The target was a bacterial BrnT family toxin: MPYSYIFSWDSNKAIINERKHKVTFEIASQVFKDPNALTIFDDENSVDEERWITLGRVKPKGLLLVIHTYLEYNAEQSLIRIISARKATKRETNDYQGDLR

The starting binder was a nanobody, numbered here sequentially along its chain: QVQLVESGGGLVQAGGSLRLSCAASGSTRRLALMGWYRQAPGKQRELVAAIAVGGRTNYADSVKGRFTISRGNAKNTVYLQMNSLSVEDTAVYYCAASLRANNRPVGRPEWYDYWGQGTQVTVSS

A model of the two together, with the target as the first chain:
């Protein structure tokens, strides 16, 4: 087993996010299994903590955009707190496909 | 715009150690992936080690157990601790970085958008 992830989230935010975006955080966590998932820094929302954007494909739901944190837990594990998740836009889908090279 | 500056290279005897440092400037944006490549005369540039956001590392087989990549406390700073150096480690070492990371081992230099000017490491026998 290579590197692994430990997921967490605020249960109230998960409920609000599912109502608004029709994406559960359980499903959102699966973006980290996509070997082609793209992670970039979320500059606009990294005020009190570093937040990241991960764009990844989840079968059969398609491409999701997930906002989350990273915290190194040990040499083989990261802690990921999921903050929000939604389906990718067309522009974000094009960005994902352009980086598959 | 990102500028990468390496330091810590030099001359060292076989069996010795060196610590390379790389710091990025010119942007407040966090780099998702940083790493080290090296190029010996007449050889292609090769991955030495890389570290992605979240702490996931990747090492060339030739350096596993001897080299350790780590992130510094300062934003966009990485270190390469090189122990048990041998003559085969003699090369110019380049810091490389990308705003984007994926979940694959990152050995392809084309993924990296930013490169340092390099620092010479010379291991004498």
């Amino acid at each position: 087993m290579p590197y692994s992830y430990i997921f967490s989230w605020d249960s109230n935010k998960a409920i609000i996010n599912e109502r608004k975006h029709k994406v559960t955080f359980e499903i959102a966590s699966q973006v980290f299994k996509d070997p082609n998932a793209l992670t970039i820094f979320d500059d606009e929302n990294s005020v009190d903590e570093e937040r990241w954007i991960t764009l990844g494909r989840v079968k059969p739901k398609g491409l999701l955009l997930v906002i989350h944190t990273y915290l190194e837990y040990n040499a083989e594990q990261s802690l990921i707190r999921i903050i929000s998740a939604r389906k990718a836009t067309k522009r974000e889908t094009n960005d994902y496909q352009g980086d598959l090279r | 715009q990102v500028q990468l500056v390496e330091s810590g290279g030099g001359l060292v005897q076989a069996g010795g150690s060196l610590r390379l440092s790389c710091a990025a400037s010119g942007s407040t944006r966090r780099l998702a992936l940083m790493g080290w490549y090296r190029q010996a005369p007449g050889k292609q540039r090769e991955l030495v080690a890389a570290i992605a956001v979240g702490g996931r590392t990747n090492y060339a087989d030739s350096v596993k157990g001897r080299f350790t990549i780590s992130r510094g406390n300062a934003k966009n700073t990485v270190y390469l601790q090189m122990n048990s150096l041998s003559v085969e480690d003699t090369a110019v070492y380049y810091c490389a970085a990308s705003l984007r990371a994926n979940n694959r081992p990152v050995g392809r230099p084309e993924w990296y958008d930013y490169w340092g000017q390099g620092t010479q490491v010379t291991v004498s026998s």

All structures and binding effects below were computed, and none is an experimental measurement.

## Arg30→Trp

Arg30, in the binder's CDR1, lay against target Phe41, Glu50 and Trp52 and formed a salt bridge with Glu50. With Trp in its place, predicted affinity fell sharply, so the starting design remained the running best. The mutant could not be placed reliably on the target. Losing the charge, adding a bulky ring, or both may have been responsible.

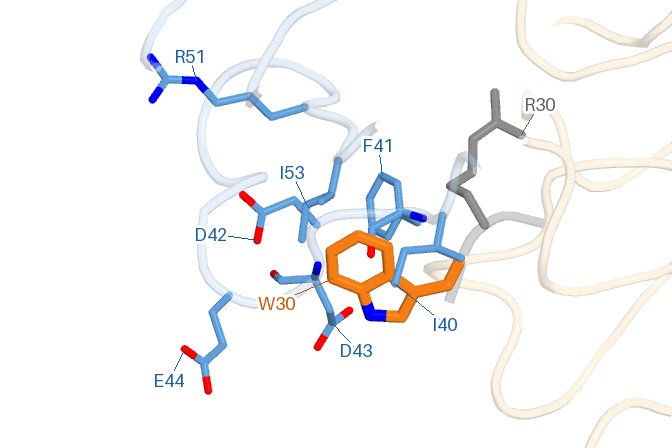
Arg30→Trp laid onto the earlier pose, with the old side chain gray, the new one orange, and target residues including Phe41, Asp43 and Arg51 blue. These views use one predicted model apiece and draw its polar contacts as dashes; the text counts only contacts that most of the models share.

## Arg29→Tyr

Next door in CDR1, Arg29 only grazed target Ile40, Phe41 and Asp43. Swapping it for Tyr was predicted to impair binding severely, and the swap was dropped. No dependable binding geometry emerged, and the arginine's faint contacts did not explain so large a loss.

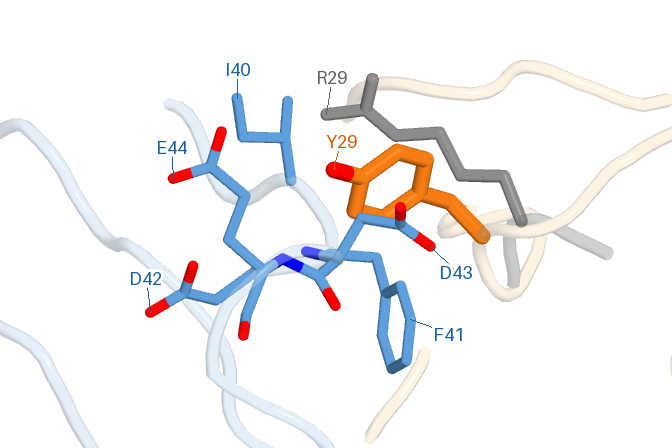
Arg29→Tyr superimposed on the earlier pose, beside the target stretch from Ile40 to Glu44.

## Arg56→Lys + Asn102→Tyr

Binder Arg56 in CDR2 rested on target Tyr3, while Asn102 in CDR3 touched target Asn36. In the double mutant, the modelled strength of the interaction was essentially unaffected, and neither swap was kept.

Lys56 preserved the Tyr3 contact. Tyr102 reached target Asn36, Leu38 and Leu100 and hydrogen-bonded to the backbone of Asp99. Binder Arg100 also picked up target Leu38, and binder Asn103 made a backbone hydrogen bond with target Ala37. The extra contacts brought no net benefit, although the two swaps could have offset each other.

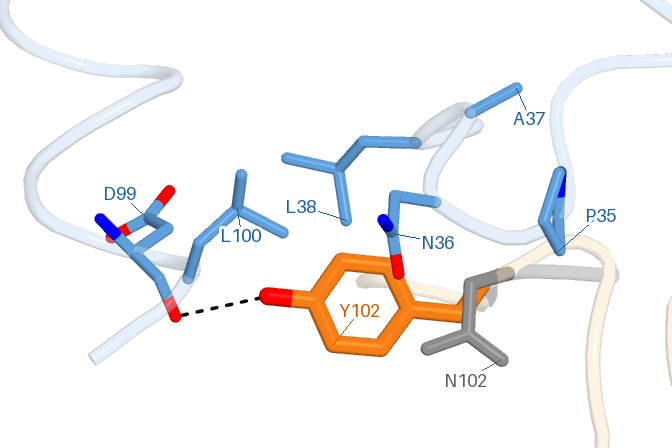
Asn102→Tyr with target residues including Asn36, Leu38, Asp99 and Leu100.

## Asn102→Ser

This mutant shortened binder Asn102, which sat against Asn36 in a target loop. Predicted binding rose, and the Ser102 mutant became the running best.

Ser102 hydrogen-bonded to the backbone of target Pro35, while binder Asn103 switched its backbone pairing from target Pro35 to Ala37. A small hydroxyl side chain may have let CDR3 settle more comfortably along this loop.

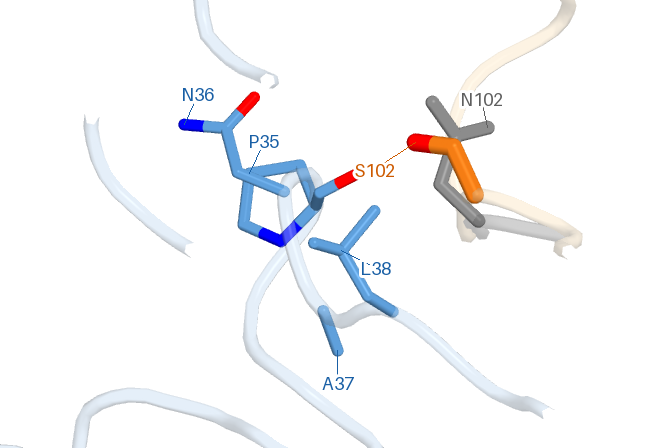
Asn102→Ser beside target Pro35, Asn36, Ala37 and Leu38.

## Leu99→Tyr + Trp111→Lys

Both swaps were in CDR3, where Leu99 skimmed target Thr39, Ile40 and Phe41, and Trp111 leaned on target Leu38 and Asp99. The takeaway was that computed binding deteriorated, so the pair was discarded.

Tyr99 stayed peripheral, and Lys111 traded the ring's packing for a hydrogen bond to the Asp99 backbone. Binder Arg100 gained contact with target Ile40, but binder Arg29 lost target Phe41 and Ser102 lost its bond to target Pro35. Uncovering the hydrophobic Leu38 was a plausible cost, though neither swap was tested alone.

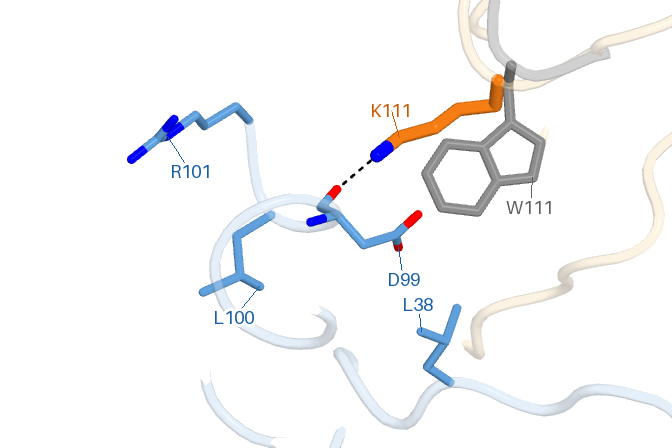
Trp111→Lys with target Leu38, Asp99, Leu100 and Arg101.

## Arg29→Leu

In the running best, binder Arg29 lay against target Phe41. With Leu there, the binder appeared in the prediction to hold the target far less tightly, and Arg stayed. The complex had no trustworthy arrangement from which to read new contacts. Leucine is often a good neighbour for phenylalanine, but hydrophobicity alone seemed insufficient here.

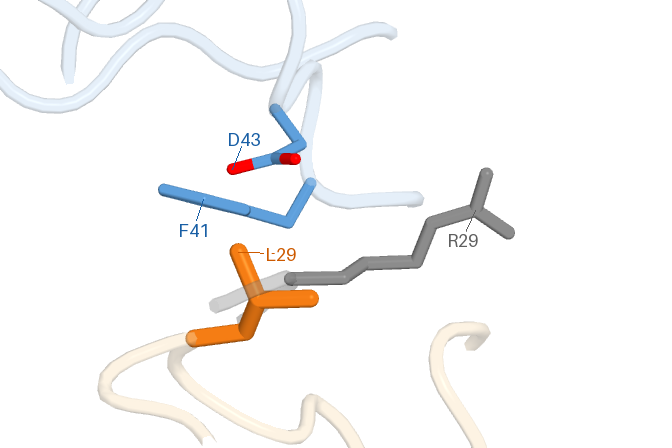
Arg29→Leu near target Phe41 and Asp43.

## Arg29→Val

The same CDR1 arginine beside target Phe41 was replaced by the shorter, branched Val. Expected affinity fell, though less steeply than with Leu or Tyr, and the running best was unchanged.

Val29 still touched Phe41, and binder Arg100 gained target Ile40, so the contacts offered no clear explanation. All three replacements removed a positive charge near acidic target Asp43, which may have mattered, and the smaller Val was perhaps easiest to accommodate.

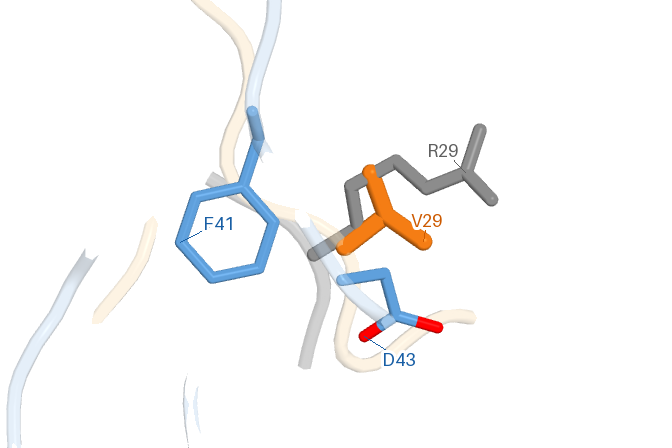
Arg29→Val near target Phe41 and Asp43.

## Arg30→Leu

Here Leu replaced the binder arginine that spanned target Phe41, Glu50 and Trp52. Modelled binding dropped a long way, and the swap was rejected.

Leu30 retained only Trp52, giving up Phe41 and the salt bridge to Glu50. Together with the Trp result, this suggested that the site needed a long, flexible side chain with a positive tip.

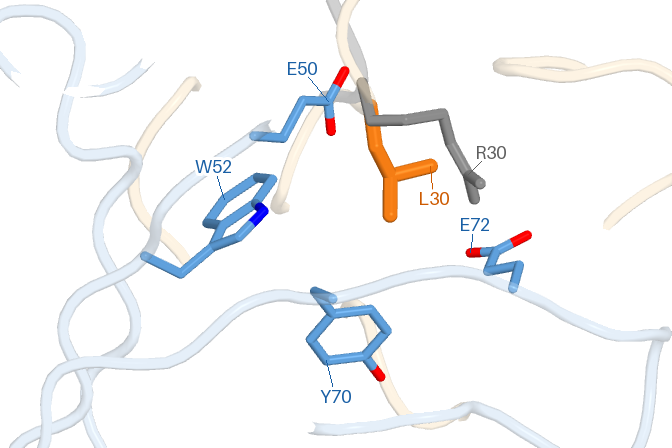
Arg30→Leu, with the old binder laid onto the new pose, among target Glu50, Trp52, Tyr70 and Glu72.

## Ala101→Ile

Ala101 in CDR3 formed a backbone-to-backbone hydrogen bond with Thr39, in a target strand. The verdict for Ile was a large deterioration in predicted binding, so it was not carried forward.

The mutant's placement was too uncertain to interpret. Isoleucine branches right beside the main chain and might have crowded the close approach to Thr39, but that remained a guess.

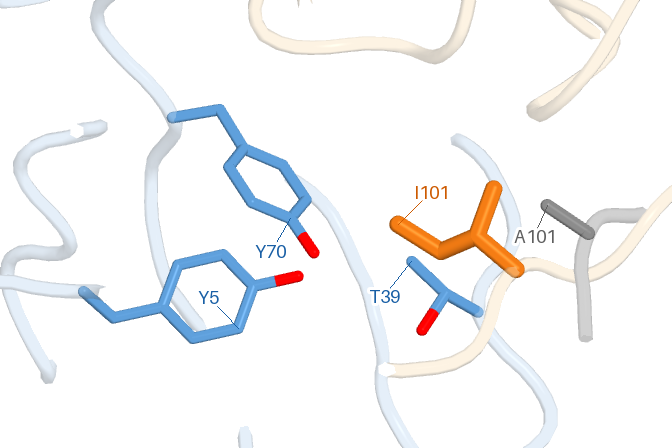
Ala101→Ile with target Tyr5, Thr39 and Tyr70.

## Arg56→Tyr + Leu99→Phe

Aromatic rings replaced binder Arg56, which contacted target Tyr3, and Leu99, which brushed the target strand from Thr39 to Phe41. The modelled binder appeared to bind much less tightly, and both swaps were dropped.

The binder shifted on the target. Tyr56 met target Pro35, and Phe99 paired its backbone with Phe41. Binder Arg30 left Phe41 and gained target Tyr70 and a salt bridge to Glu72, while binder Ala32 met target Trp52. Binder Gly54 lost its backbone hydrogen bonds to target Tyr3 and Ser78. Dislodging that CDR2 anchor probably outweighed the gains, though either swap could have triggered the move.

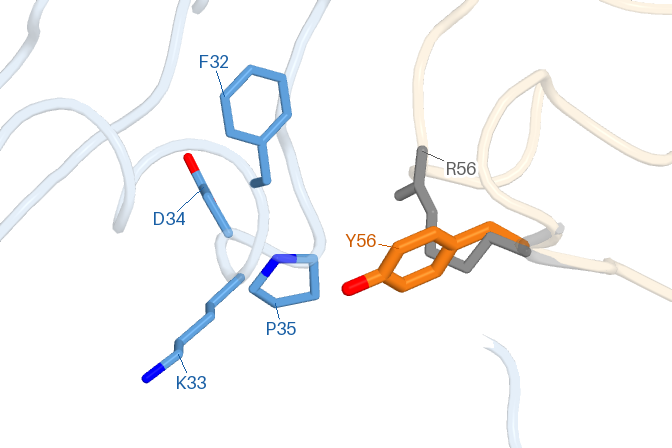
Arg56→Tyr, with the old binder superimposed on the new pose, beside target Phe32, Lys33, Asp34 and Pro35.

## Asn103→Gln + Arg104→Ser

In CDR3, Asn103 hydrogen-bonded to the backbones of target Phe32, Asp34 and Ala37 and touched Pro35. Binder Arg104 bonded to the Pro35 backbone and to target Asn36. With both swaps, predicted affinity rose, and they joined Ser102 in the running best.

Gln103 made hydrogen bonds to target Tyr5 and Tyr70 and to the backbones of Phe32, Pro35 and Ala37, nestling against that stretch. Ser104 kept the backbone bond to Pro35 and rested on it. Binder Arg29 lost target Phe41, and Ser102 lost its Pro35 bond. Glutamine's longer reach may have helped, but its effect could not be separated from that of Ser104.

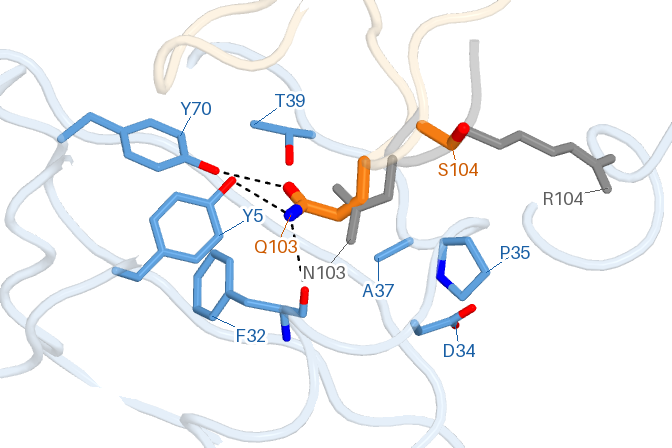
Asn103→Gln + Arg104→Ser with target residues including Tyr5, Phe32, Pro35, Ala37 and Tyr70.

## Trp111→Asn

Binder Trp111, covering target Leu38 and Asp99, was swapped on its own for a small polar residue. This was predicted to impair binding heavily, and Trp was retained.

Asn111 made no lasting contact with the target, and binder Gln103 lost its packing against target Phe32 and its hydrogen bond to Tyr70. The large ring probably both covered Leu38 and braced CDR3, consistent with the earlier mutant containing Lys111.

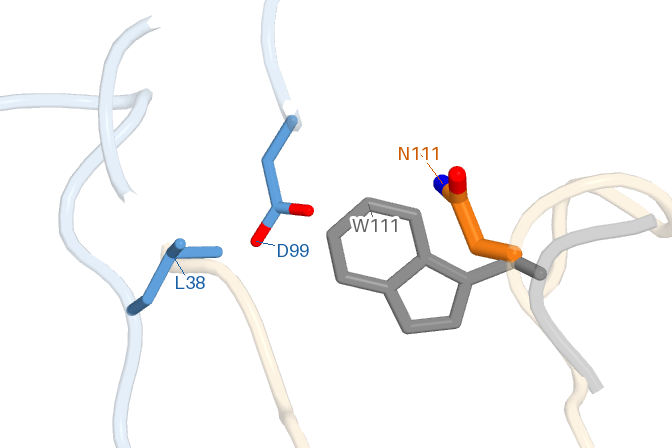
Trp111→Asn beside target Leu38 and Asp99.

## Arg108→Tyr

Arg108 in CDR3 made only glancing contact with target Asp99 and Arg101. With Tyr there, the computed interaction was neither favoured nor disfavoured, and the running best stood. Tyr108 found no stable partner on the target, suggesting that this position lay outside the working interface.

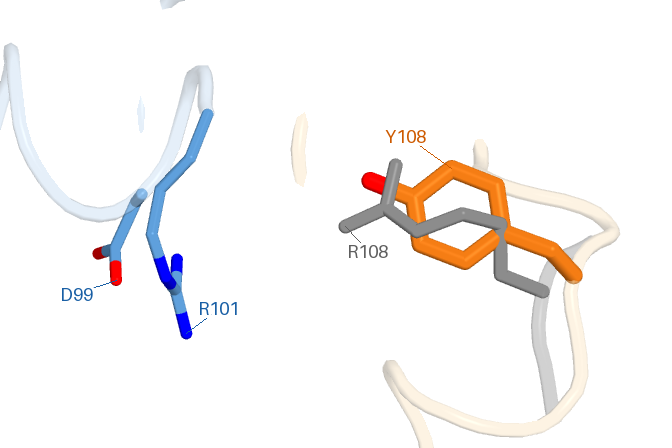
Arg108→Tyr with target Asp99 and Arg101.

## Ala101→Tyr

A large aromatic residue replaced binder Ala101, whose contact was the backbone hydrogen bond to target Thr39. Predicted binding rose, making this mutant the running best.

Tyr101 kept that bond and also lay against Thr39. Binder Arg100 gained target Leu38 and Ile40, and binder Arg56 added a backbone hydrogen bond to target Tyr3. In exchange, binder Arg71 lost a salt bridge with target Glu72, and Gln103 lost its bond to target Tyr5 and its packing against Phe32. Given the Ile result, shape seemed more important than size: tyrosine branches farther from the backbone and could have added surface without crowding it.

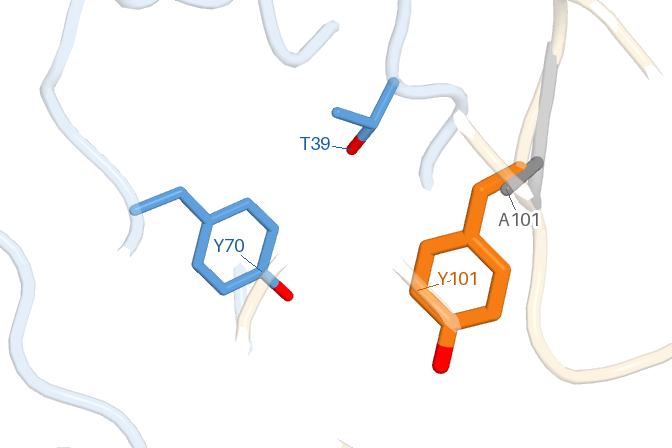
Ala101→Tyr with target Thr39 and Tyr70.

## Val53→Ile

Val53 in CDR2 sat against the rings of target Trp52 and Tyr70. The upshot for Ile was that modelled binding held steady, so Val stayed. Ile53 touched the same residues, and this aromatic patch apparently accepted the extra carbon without benefiting from it.

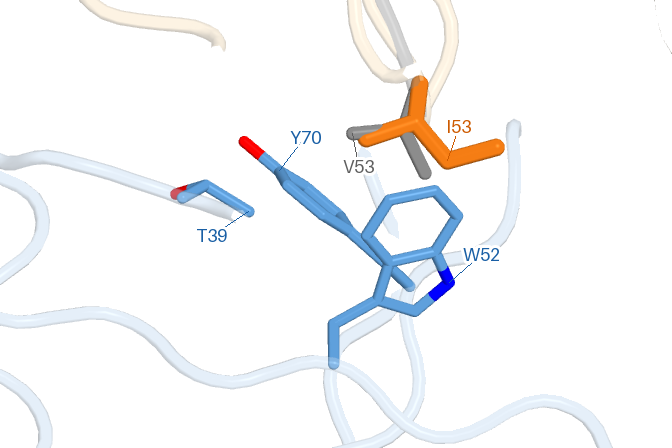
Val53→Ile with target Thr39, Trp52 and Tyr70.

## Arg30→Lys

Lys replaced binder Arg30, which still contacted target Phe41 and Trp52 and paired with Glu50. The mutant was predicted to bind about as tightly, and the running best kept Arg.

Lys30 reproduced both the packing and the salt bridge. Set against Trp and Leu, this supported the idea that reach and positive charge mattered more than arginine's particular head group.

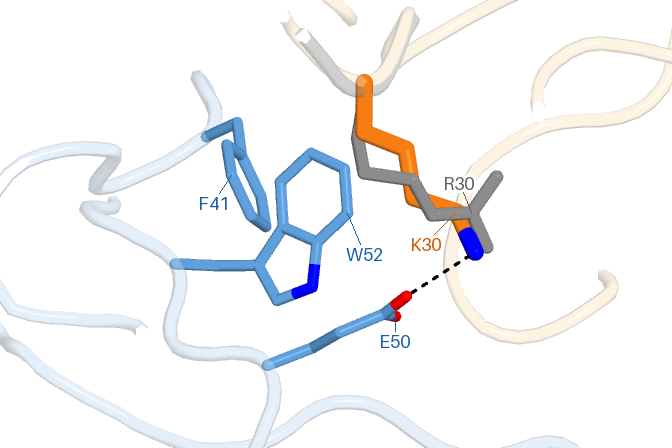
Arg30→Lys with target Phe41, Glu50 and Trp52.

## Arg108→Thr

By this point, binder Arg108 had no persistent contact with the target. With Thr in its place, expected affinity stayed level, and the swap was not adopted. Thr108 was equally unengaged, which agreed with the Tyr result in suggesting a tolerant position.

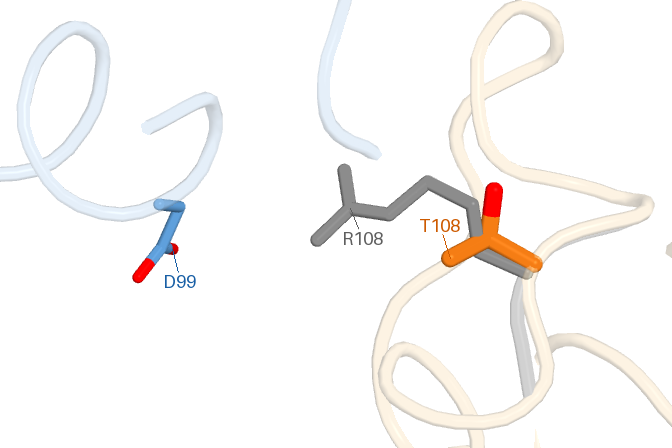
Arg108→Thr with target Asp99.

## The overall best and what the predictions favoured

The best design carried Ala101→Tyr + Asn102→Ser + Asn103→Gln + Arg104→Ser. It was predicted to bind far better than the start, with a confidently modelled interface.

Its sequence was: QVQLVESGGGLVQAGGSLRLSCAASGSTRRLALMGWYRQAPGKQRELVAAIAVGGRTNYADSVKGRFTISRGNAKNTVYLQMNSLSVEDTAVYYCAASLRYSQSPVGRPEWYDYWGQGTQVTVSS

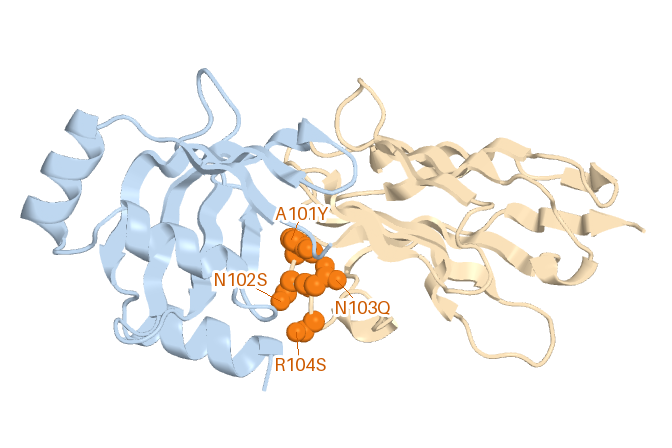
The whole final complex, with the target pale blue, the binder pale orange, and side chains that differ from the start shown as orange spheres.

The predictions favoured a CDR3 whose residues 101 to 104 hydrogen-bonded along the target backbone from Pro35 to Thr39. Tyr suited position 101, a small Ser suited 102, and Gln103 and Ser104 were supported as a pair. Of Gln103's contacts, only the backbone bond to Pro35 remained in the final model, so its side-chain bonds were less certain. Nearby, binder Trp111 covered target Leu38, Asp99 and Leu100. Binder Arg100 paired with Asp99, though it was never varied.

In CDR1, the predictions favoured Arg at 29 and a long cation, Arg or Lys, at 30 to cross target Phe41 and Trp52 and reach Glu50. In CDR2, they accepted Val or Ile at 53 against target Trp52 and Tyr70, with binder Gly54 and Arg56 held against target Tyr3. Binder position 108 was tolerant.

The changes to avoid, on these predictions, were uncharged replacements at binder positions 29 and 30, Ile at 101, loss of the ring at 111, and the aromatic pair at 56 and 99. New contacts alone were a poor guide to predicted affinity, especially when existing anchors were lost along the way.